# Side-chain replacements in a minibinder against peptide methionine sulfoxide reductase

The target was peptide methionine sulfoxide reductase from Alphaproteobacteria.

Target sequence: MNAFLDALDRLPVGYSEGLYRGTRWAVTLSASSDERRRWLWGEELGGAGRVSFNLYMLESGPALRPCEMPAEDVVAFVLGYEPEDAQPAEAVR

Starting binder sequence: SRLARLAREVKAVAEDPSRLKRVVELFLPLSQKEVLEVFERAMDSFGSQSDFFRVEKDIRKGLHERRQ

The predicted pose of the binder on its target:
């Protein structure tokens, strides 16, 4: 589980777009102000893929709570998602 | 406060989805830190986690599209 937490810690907080297994995804990663709770929503752009979970940093250790999906799918997503622009382009269109 | 008022607008999207575009426009001048604070405040007003995620995703996606 350390690899999952390490990968999650590298993801940009907020909205990002990137690649997962060769397709583009949009991800929203949010955190409470005390950082004891994080939540993630991901959706495949142009497809039906979805990922969602809560993560609680409890005294007993981290508690991963997937939202209506297997925990292994959440872990695979976080390990494999590659954000492409953690900082949206500053160029104004 | 301005951010607390906007957090109430987030909840209003759940009650009336036609408000989505107007609420996204209210987010346009916000910094990333302010956007996160608005959603943290709004989360407490939702009775369902999945309802909150759905509204948050809709607003965030709309905001991203407007900034492209």
């Amino acid at each position: 589980m350390n690899a999952f937490l390490d990968a999650l810690d590298r993801l940009p907080v907020g909205y990002s777009e990137g690649l997962y297994r060769g397709t583009r995804w949009a991800v929203t990663l949010s955190a409470s102000s005390d950082e004891r709770r994080r939540w993630l929503w991901g959706e495949e752009l142009g497809g039906a893929g979805r990922v969602s979970f809560n993560l609680y940093m409890l005294e007993s250790g981290p508690a991963l709570r997937p939202c209506e999906m297997p925990a292994e799918d959440v872990v695979a997503f976080v390990l494999g998602y590659e954000p492409e622009d953690a900082q949206p382009a500053e160029a104004v269109r | 406060s301005r951010l607390a008022r906007l957090a109430r607008e987030v909840k209003a999207v759940a009650e009336d989805p036609s408000r989505l575009k107007r609420v996204v426009e209210l987010f346009l001048p916000l910094s990333q830190k302010e956007v996160l604070e608005v959603f943290e405040r709004a989360m407490d007003s939702f009775g369902s986690q999945s309802d909150f995620f759905r509204v948050e995703k809709d607003i965030r996606k709309g905001l991203h599209e407007r900034r492209q």

All structures and changes in binding described here were predicted by computation, and none was measured.

## Contacts around the target's Val13, Ser33 and Trp39

The first mutant changed the binder's Leu36 to Ile and Lys61 to Ile. Leu36, in helix 3, had rested against the target's Val13, while Lys61, in helix 4, had only grazed the target's Tyr15. The mutant was expected to be a weaker binder than the starting design, which remained the running best. It could not be placed reliably on the target. Isoleucine branches close to the backbone and suits a helix less well than either original residue, which may have mattered, but the two effects could not be separated.

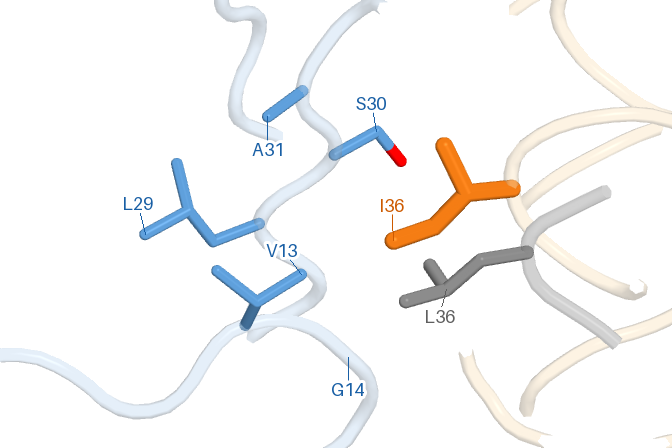
The binder's Leu36 to Ile, with the old side chain in gray, the new one in orange and target residues, including Val13, Ser30 and Ala31, in blue. These views use one predicted model apiece and draw its polar contacts as dashes; the description keeps to bonds found in a majority of the models.

In helix 4, the binder's Phe53, which lay against the target's Trp39 and Cys67, was changed to Lys. The replacement was predicted to be advantageous, and this mutant became the running best. Lys53 kept the contact with Trp39 and formed hydrogen bonds to the target's Ser52 and Asn54 and to the backbone of the target's own Phe53, although the binder's Leu36 left Val13. Lysine probably suited this site because its hydrocarbon stem could lie along the indole ring while its amino group reached polar partners.

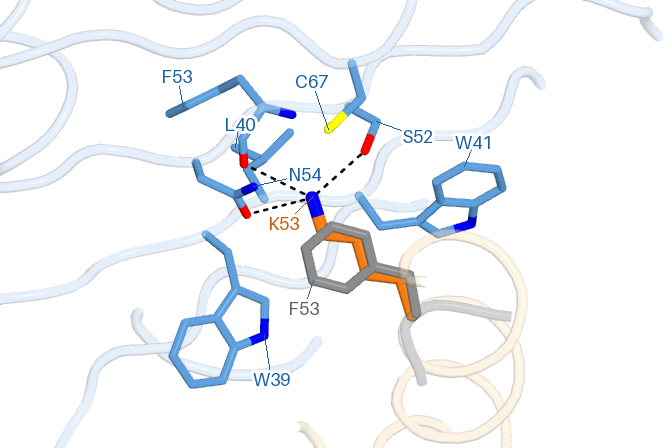
The binder's Phe53 to Lys, with the target's Trp39, Ser52, Phe53, Asn54 and Cys67.

The next mutant combined Glu40 to Ala with Arg54 to Ala. The binder's Glu40, in helix 3, had touched the target's Ser32, hydrogen-bonded to the side chain and backbone of Ser33, and formed a salt bridge with Arg37. The binder's Arg54 had lain against the target's Trp41, close to the like charge of Arg50. The pair was strongly disfavored by the calculation and was dropped. No dependable bound structure emerged. Alanine cannot reproduce the polar bonds of a carboxylate, a plausible cause, though lost packing at position 54 may also have contributed.

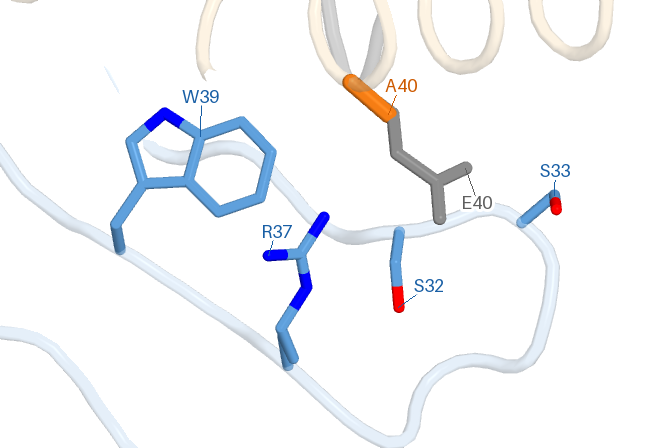
The binder's Glu40 to Ala, laid onto the earlier design's pose, with the target's Ser32, Ser33, Arg37 and Trp39.

Lys53 to Trp exchanged the binder side chain that linked the target's Trp39 with the polar groups around Ser52 and Asn54. It was predicted to destabilize the complex, so lysine was retained. The position of the mutant on the target was uncertain. A rigid, bulky indole presumably could not follow the path of the flexible lysine or stand in for its amino group.

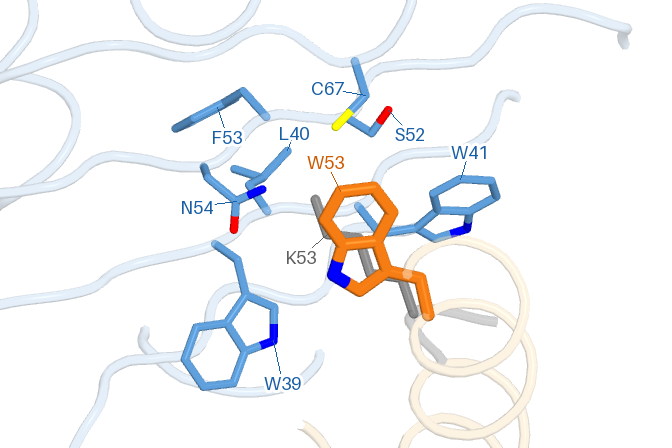
The binder's Lys53 to Trp, with the target's Trp39, Trp41, Ser52 and Asn54.

## The target's Thr28–Ser30 strand and neighboring loops

Glu40 to Asp was then made together with Arg60 to Trp. The binder's Glu40 had engaged the target's Ser32, Ser33 and Arg37, and its Arg60, in helix 4, had lain over the target's Gly14 and Thr28 with a hydrogen bond to Ser30. The modelled interface improved greatly, and both replacements entered the running best.

Asp40 preserved the hydrogen bonds to Ser33 and fitted against both Ser32 and Ser33, without the salt bridge. Trp60 covered the target's Val13, Gly14, Thr28 and Ser30 and still hydrogen-bonded to Ser30. The binder also shifted, bringing its Leu36 onto the target's Ser33, while its Gln49, Phe52 and Lys53 lost their respective contacts with the target's Asn54, Trp39 and Ser52. A broad ring with a hydrogen-bond donor plausibly suited this patch of small residues, and the shorter acid may have let the loop sit closer, but neither could be credited alone.

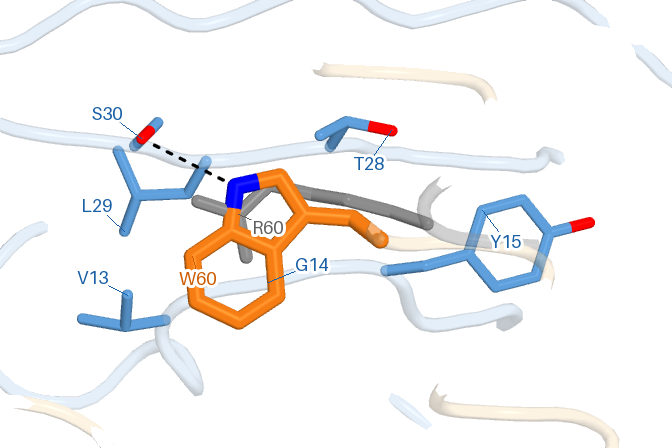
The binder's Arg60 to Trp, with the target's Val13, Gly14, Thr28 and Ser30.

Another mutant carried Leu36 to Phe and Lys53 to Phe. In the running best, Leu36 touched the target's Ser33, and Lys53 lay on the target's Trp39 and bonded to Asn54. The combination was predicted to be tolerated, with no clear gain, and was not kept. Phe36 spread across the target's Val13, Ser30, Ala31 and Ser33, whereas the binder's Phe53 retained only the packing on Trp39, and its Trp60 no longer pressed on Ser30. Wider contact at one position may have offset the losses elsewhere.

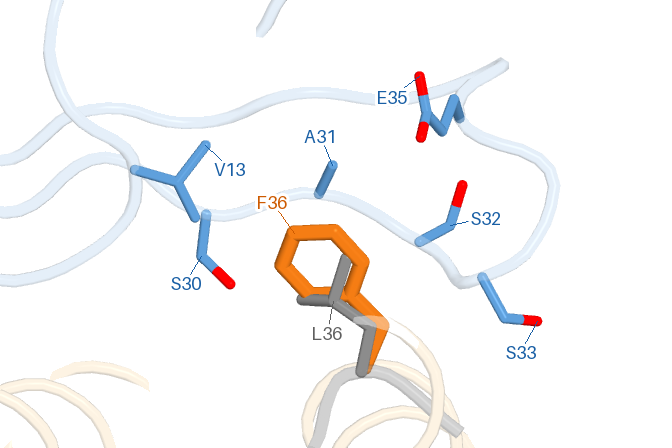
The binder's Leu36 to Phe, with the target's Val13, Ser30, Ala31, Ser33 and Glu35.

Leu36 to Phe was also paired with Lys61 to Tyr, at binder positions that had contacted the target's Ser33 and Tyr15, respectively. This mutant was expected to be a much weaker binder than the running best. Phe36 made the same broad contacts as before and Tyr61 stayed against Tyr15, so the contacts did not account for the result. Comparison with the preceding mutant cast suspicion on Tyr61, although the two also differed at position 53.

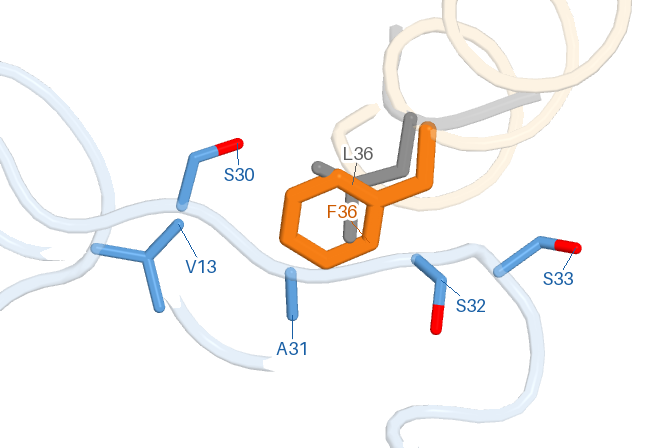
The binder's Leu36 to Phe, with the target's Val13 and Ser30 through Ser33.

In the middle of helix 4, Glu56 to Trp was combined with Lys57 to Gly. Glu56 had hydrogen-bonded to the target's Ser30, and Lys57 had stretched across the target's Thr28 and Trp41. The replacements were predicted to be severely damaging and were discarded. No reliable binding arrangement was found. Tryptophan may have been too large for the space, while glycine removed a packing side chain and tends to loosen helices; either could have been responsible.

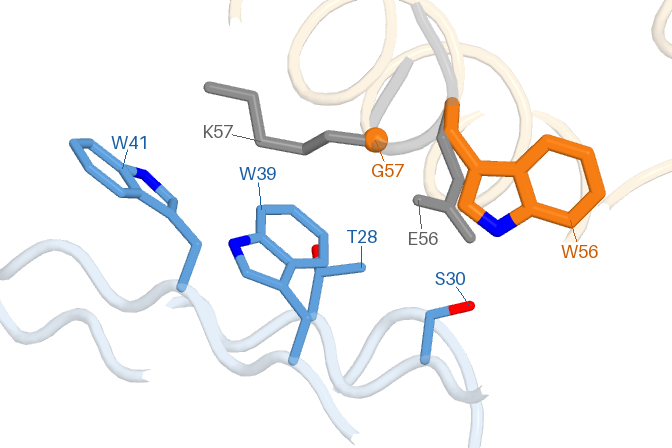
The binder's Glu56 to Trp and Lys57 to Gly, laid onto the earlier design's pose, with the target's Thr28, Ser30, Trp39 and Trp41.

## The periphery and the target's Trp39–Trp41 surface

Arg22 to Glu reversed a charge in the binder's helix 2, at a position with no persistent target contact. The calculation disfavored it, and Arg22 stayed. Glu22 was likewise clear of the target. Elsewhere, the binder's His64 gained a hydrogen bond to the target's Asp85, while Lys53 lost its bond to the target's Asn54 and Trp60 its packing on the target's Ser30. Any effect was presumably indirect, and its route was not evident.

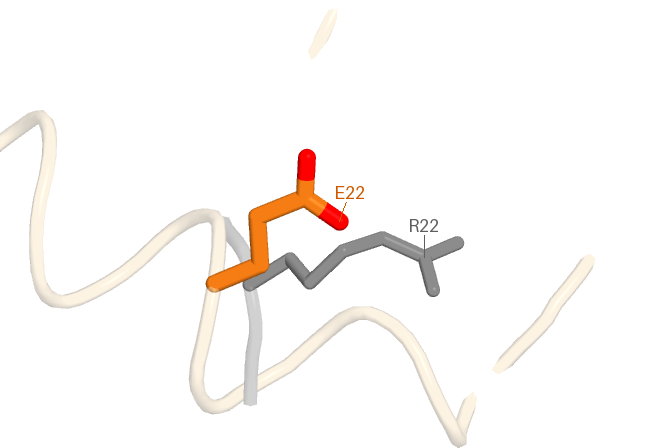
The binder's Arg22 to Glu, with no target residue near enough to be drawn.

Near the end of helix 4, the binder's Arg66, which also lacked a lasting partner on the target, was changed to Ala. The replacement was predicted to be neutral, and the running best was unchanged. Ala66 made no regular contact either, consistent with a position that contributed little to the interface.

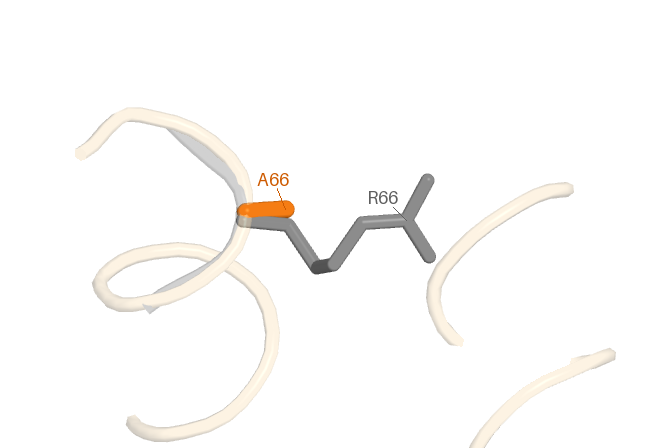
The binder's Arg66 to Ala, with no target residue within drawing range.

Lys53 to His altered the binder residue that lay on the target's Trp39 and hydrogen-bonded to Asn54. The modelled interface deteriorated sharply, and lysine was again retained. His53 still touched Trp39 but made no bond to Asn54. The binder's Leu36 moved from the target's Ser33 to Val13 and Ser30, and its Phe52 regained Trp39, while its Asp40 and Trp60 lost packing on Ser33 and Ser30, respectively. The missing hydrogen bond was probably only part of the cause, since phenylalanine also lacked it and had been tolerated alongside Phe36. The wider rearrangement may have added to the cost.

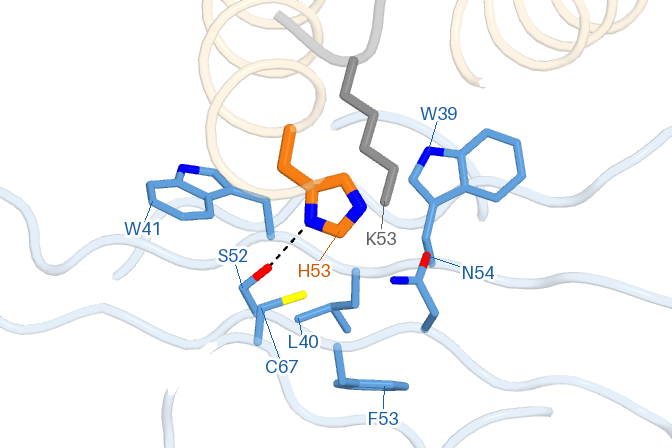
The binder's Lys53 to His, with the target's Trp39, Trp41, Ser52 and Asn54.

The binder's Glu56, whose contact was a hydrogen bond to the target's Ser30, was next changed to Ile. This was predicted to stabilize the complex substantially, and the mutant became the running best. Ile56 gave up the hydrogen bond and settled against the target's Trp41. Burying a carboxylate strips it of water, and the bond to serine had probably repaid that cost poorly. A compact hydrophobic side chain seemed a better match for the neighboring indole.

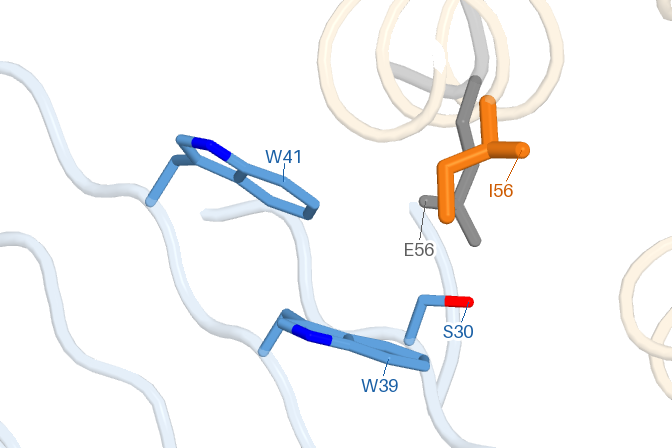
The binder's Glu56 to Ile, with the target's Ser30, Trp39 and Trp41.

## The target's loops and the binder's outer positions

Arg67 to Ile affected the end of the binder's helix 4, where the arginine had only brushed the target's Arg93. A weaker binder was expected, and the replacement was not adopted. Ile67 had no sustained target contact, while the binder's Met43 gained one with the target's Arg37. These small differences offered no clear explanation, although an exposed helix end generally suits arginine better than isoleucine.

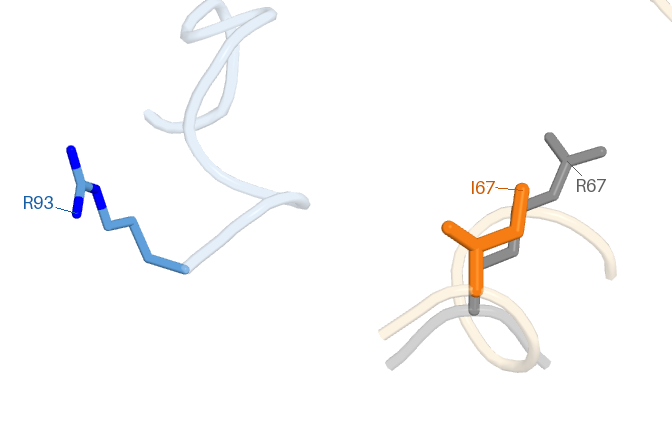
The binder's Arg67 to Ile, with the target's Arg93.

Asp40 to Leu changed the binder residue that sat against the target's Ser32 and Ser33 and bonded to the side chain and backbone of Ser33. It was predicted to be highly damaging, so Asp40 remained. The mutant had no well-defined placement on the target. Leucine resembles aspartate in shape but its side chain cannot accept hydrogen bonds, which suggested that this loop needed a polar partner. The earlier mutant containing Ala40 agreed with that reading.

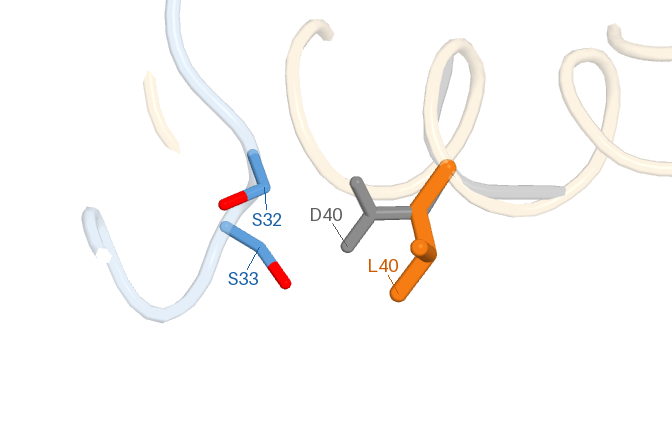
The binder's Asp40 to Leu, with the target's Ser32 and Ser33.

Arg22 to Glu was tested again, now in the binder carrying Ile56, where Arg22 still made no consistent target contact. This time it was predicted to be tolerated, without benefit, and it was not carried forward. Glu22 found no partner on the target. Its earlier penalty may therefore have depended on the surrounding sequence or reflected variation between predictions.

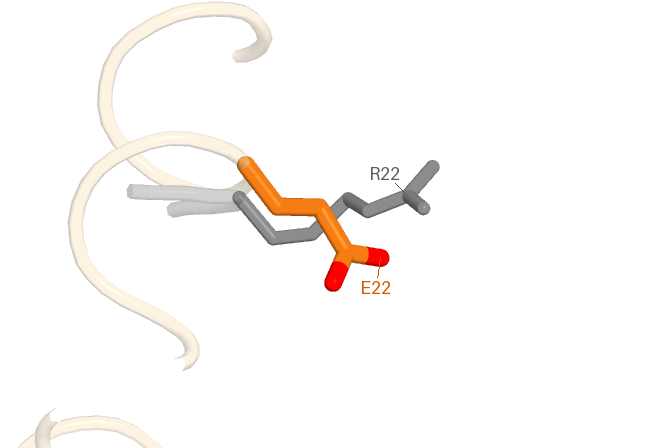
The binder's Arg22 to Glu, with no target residue close enough to appear.

Trp60 to Leu was combined with Gln68 to Arg. The binder's Trp60 had covered the target's Val13, Gly14, Thr28 and Ser30 and bonded to Ser30, whereas its terminal Gln68 had no settled contact. The calculation strongly disfavored this mutant, and it was set aside. Leu60 reached only Gly14 and Thr28, and Arg68 remained free, although the binder's Leu36 picked up Val13. The smaller footprint and missing hydrogen bond at position 60 were the likelier cause, but that replacement was not tested alone.

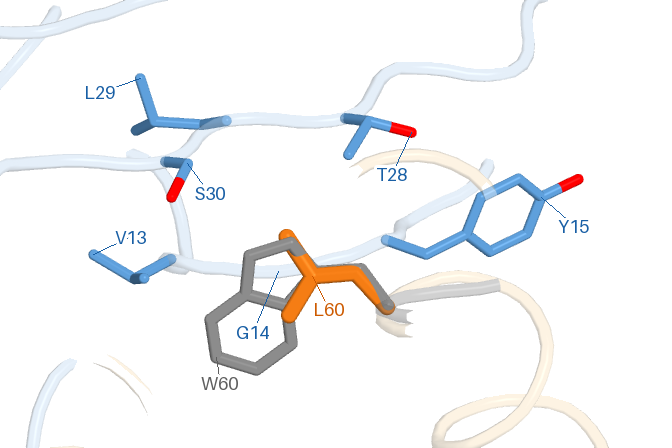
The binder's Trp60 to Leu, with the target's Val13, Gly14, Thr28 and Ser30.

## The interface as a whole

The best design overall carried Glu40 to Asp, Phe53 to Lys, Glu56 to Ile and Arg60 to Trp. It was expected to be a much stronger binder than the starting design, and its interface was modelled with confidence.

Final binder sequence: SRLARLAREVKAVAEDPSRLKRVVELFLPLSQKEVLEVFDRAMDSFGSQSDFKRVIKDIWKGLHERRQ

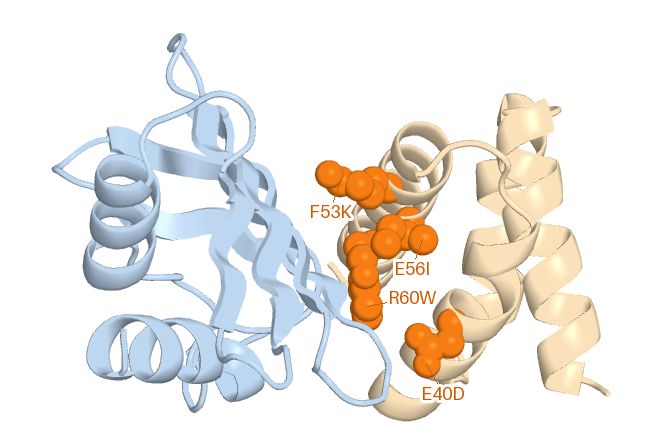
The whole final complex, with the target in pale blue, the binder in pale orange and the side chains that differ from the start as orange spheres.

The predictions favored a binder that laid helix 4 across the target's strands and held the Ser32–Ser33 loop with helix 3. At binder position 40 they favored a hydrogen-bond acceptor for the target's Ser33, and at position 60 a broad aromatic ring able to bond to the target's Ser30, with Asp and Trp the best pair tried. Position 56 was best served by a compact hydrophobic residue against the target's Trp41, and position 53 by lysine, which combined packing on the target's tryptophans with a bond to Asn54. Supporting contacts ran from the binder's Gln32, Leu36 and Met43 to the target's Val13, Ser33 and Trp39, respectively, from its Lys57 to Thr28 and Trp41, and from its Lys61 and His64 to Tyr15.

Single replacements in the binder argued against Leu at 40, His or Trp at 53, a retained Glu at 56 and Ile at 67. With less certainty, because they were made in pairs, the predictions also discouraged Ile at 36, Ala at 40 or 54, Trp at 56, Gly at 57, Leu at 60 and Ile or Tyr at 61.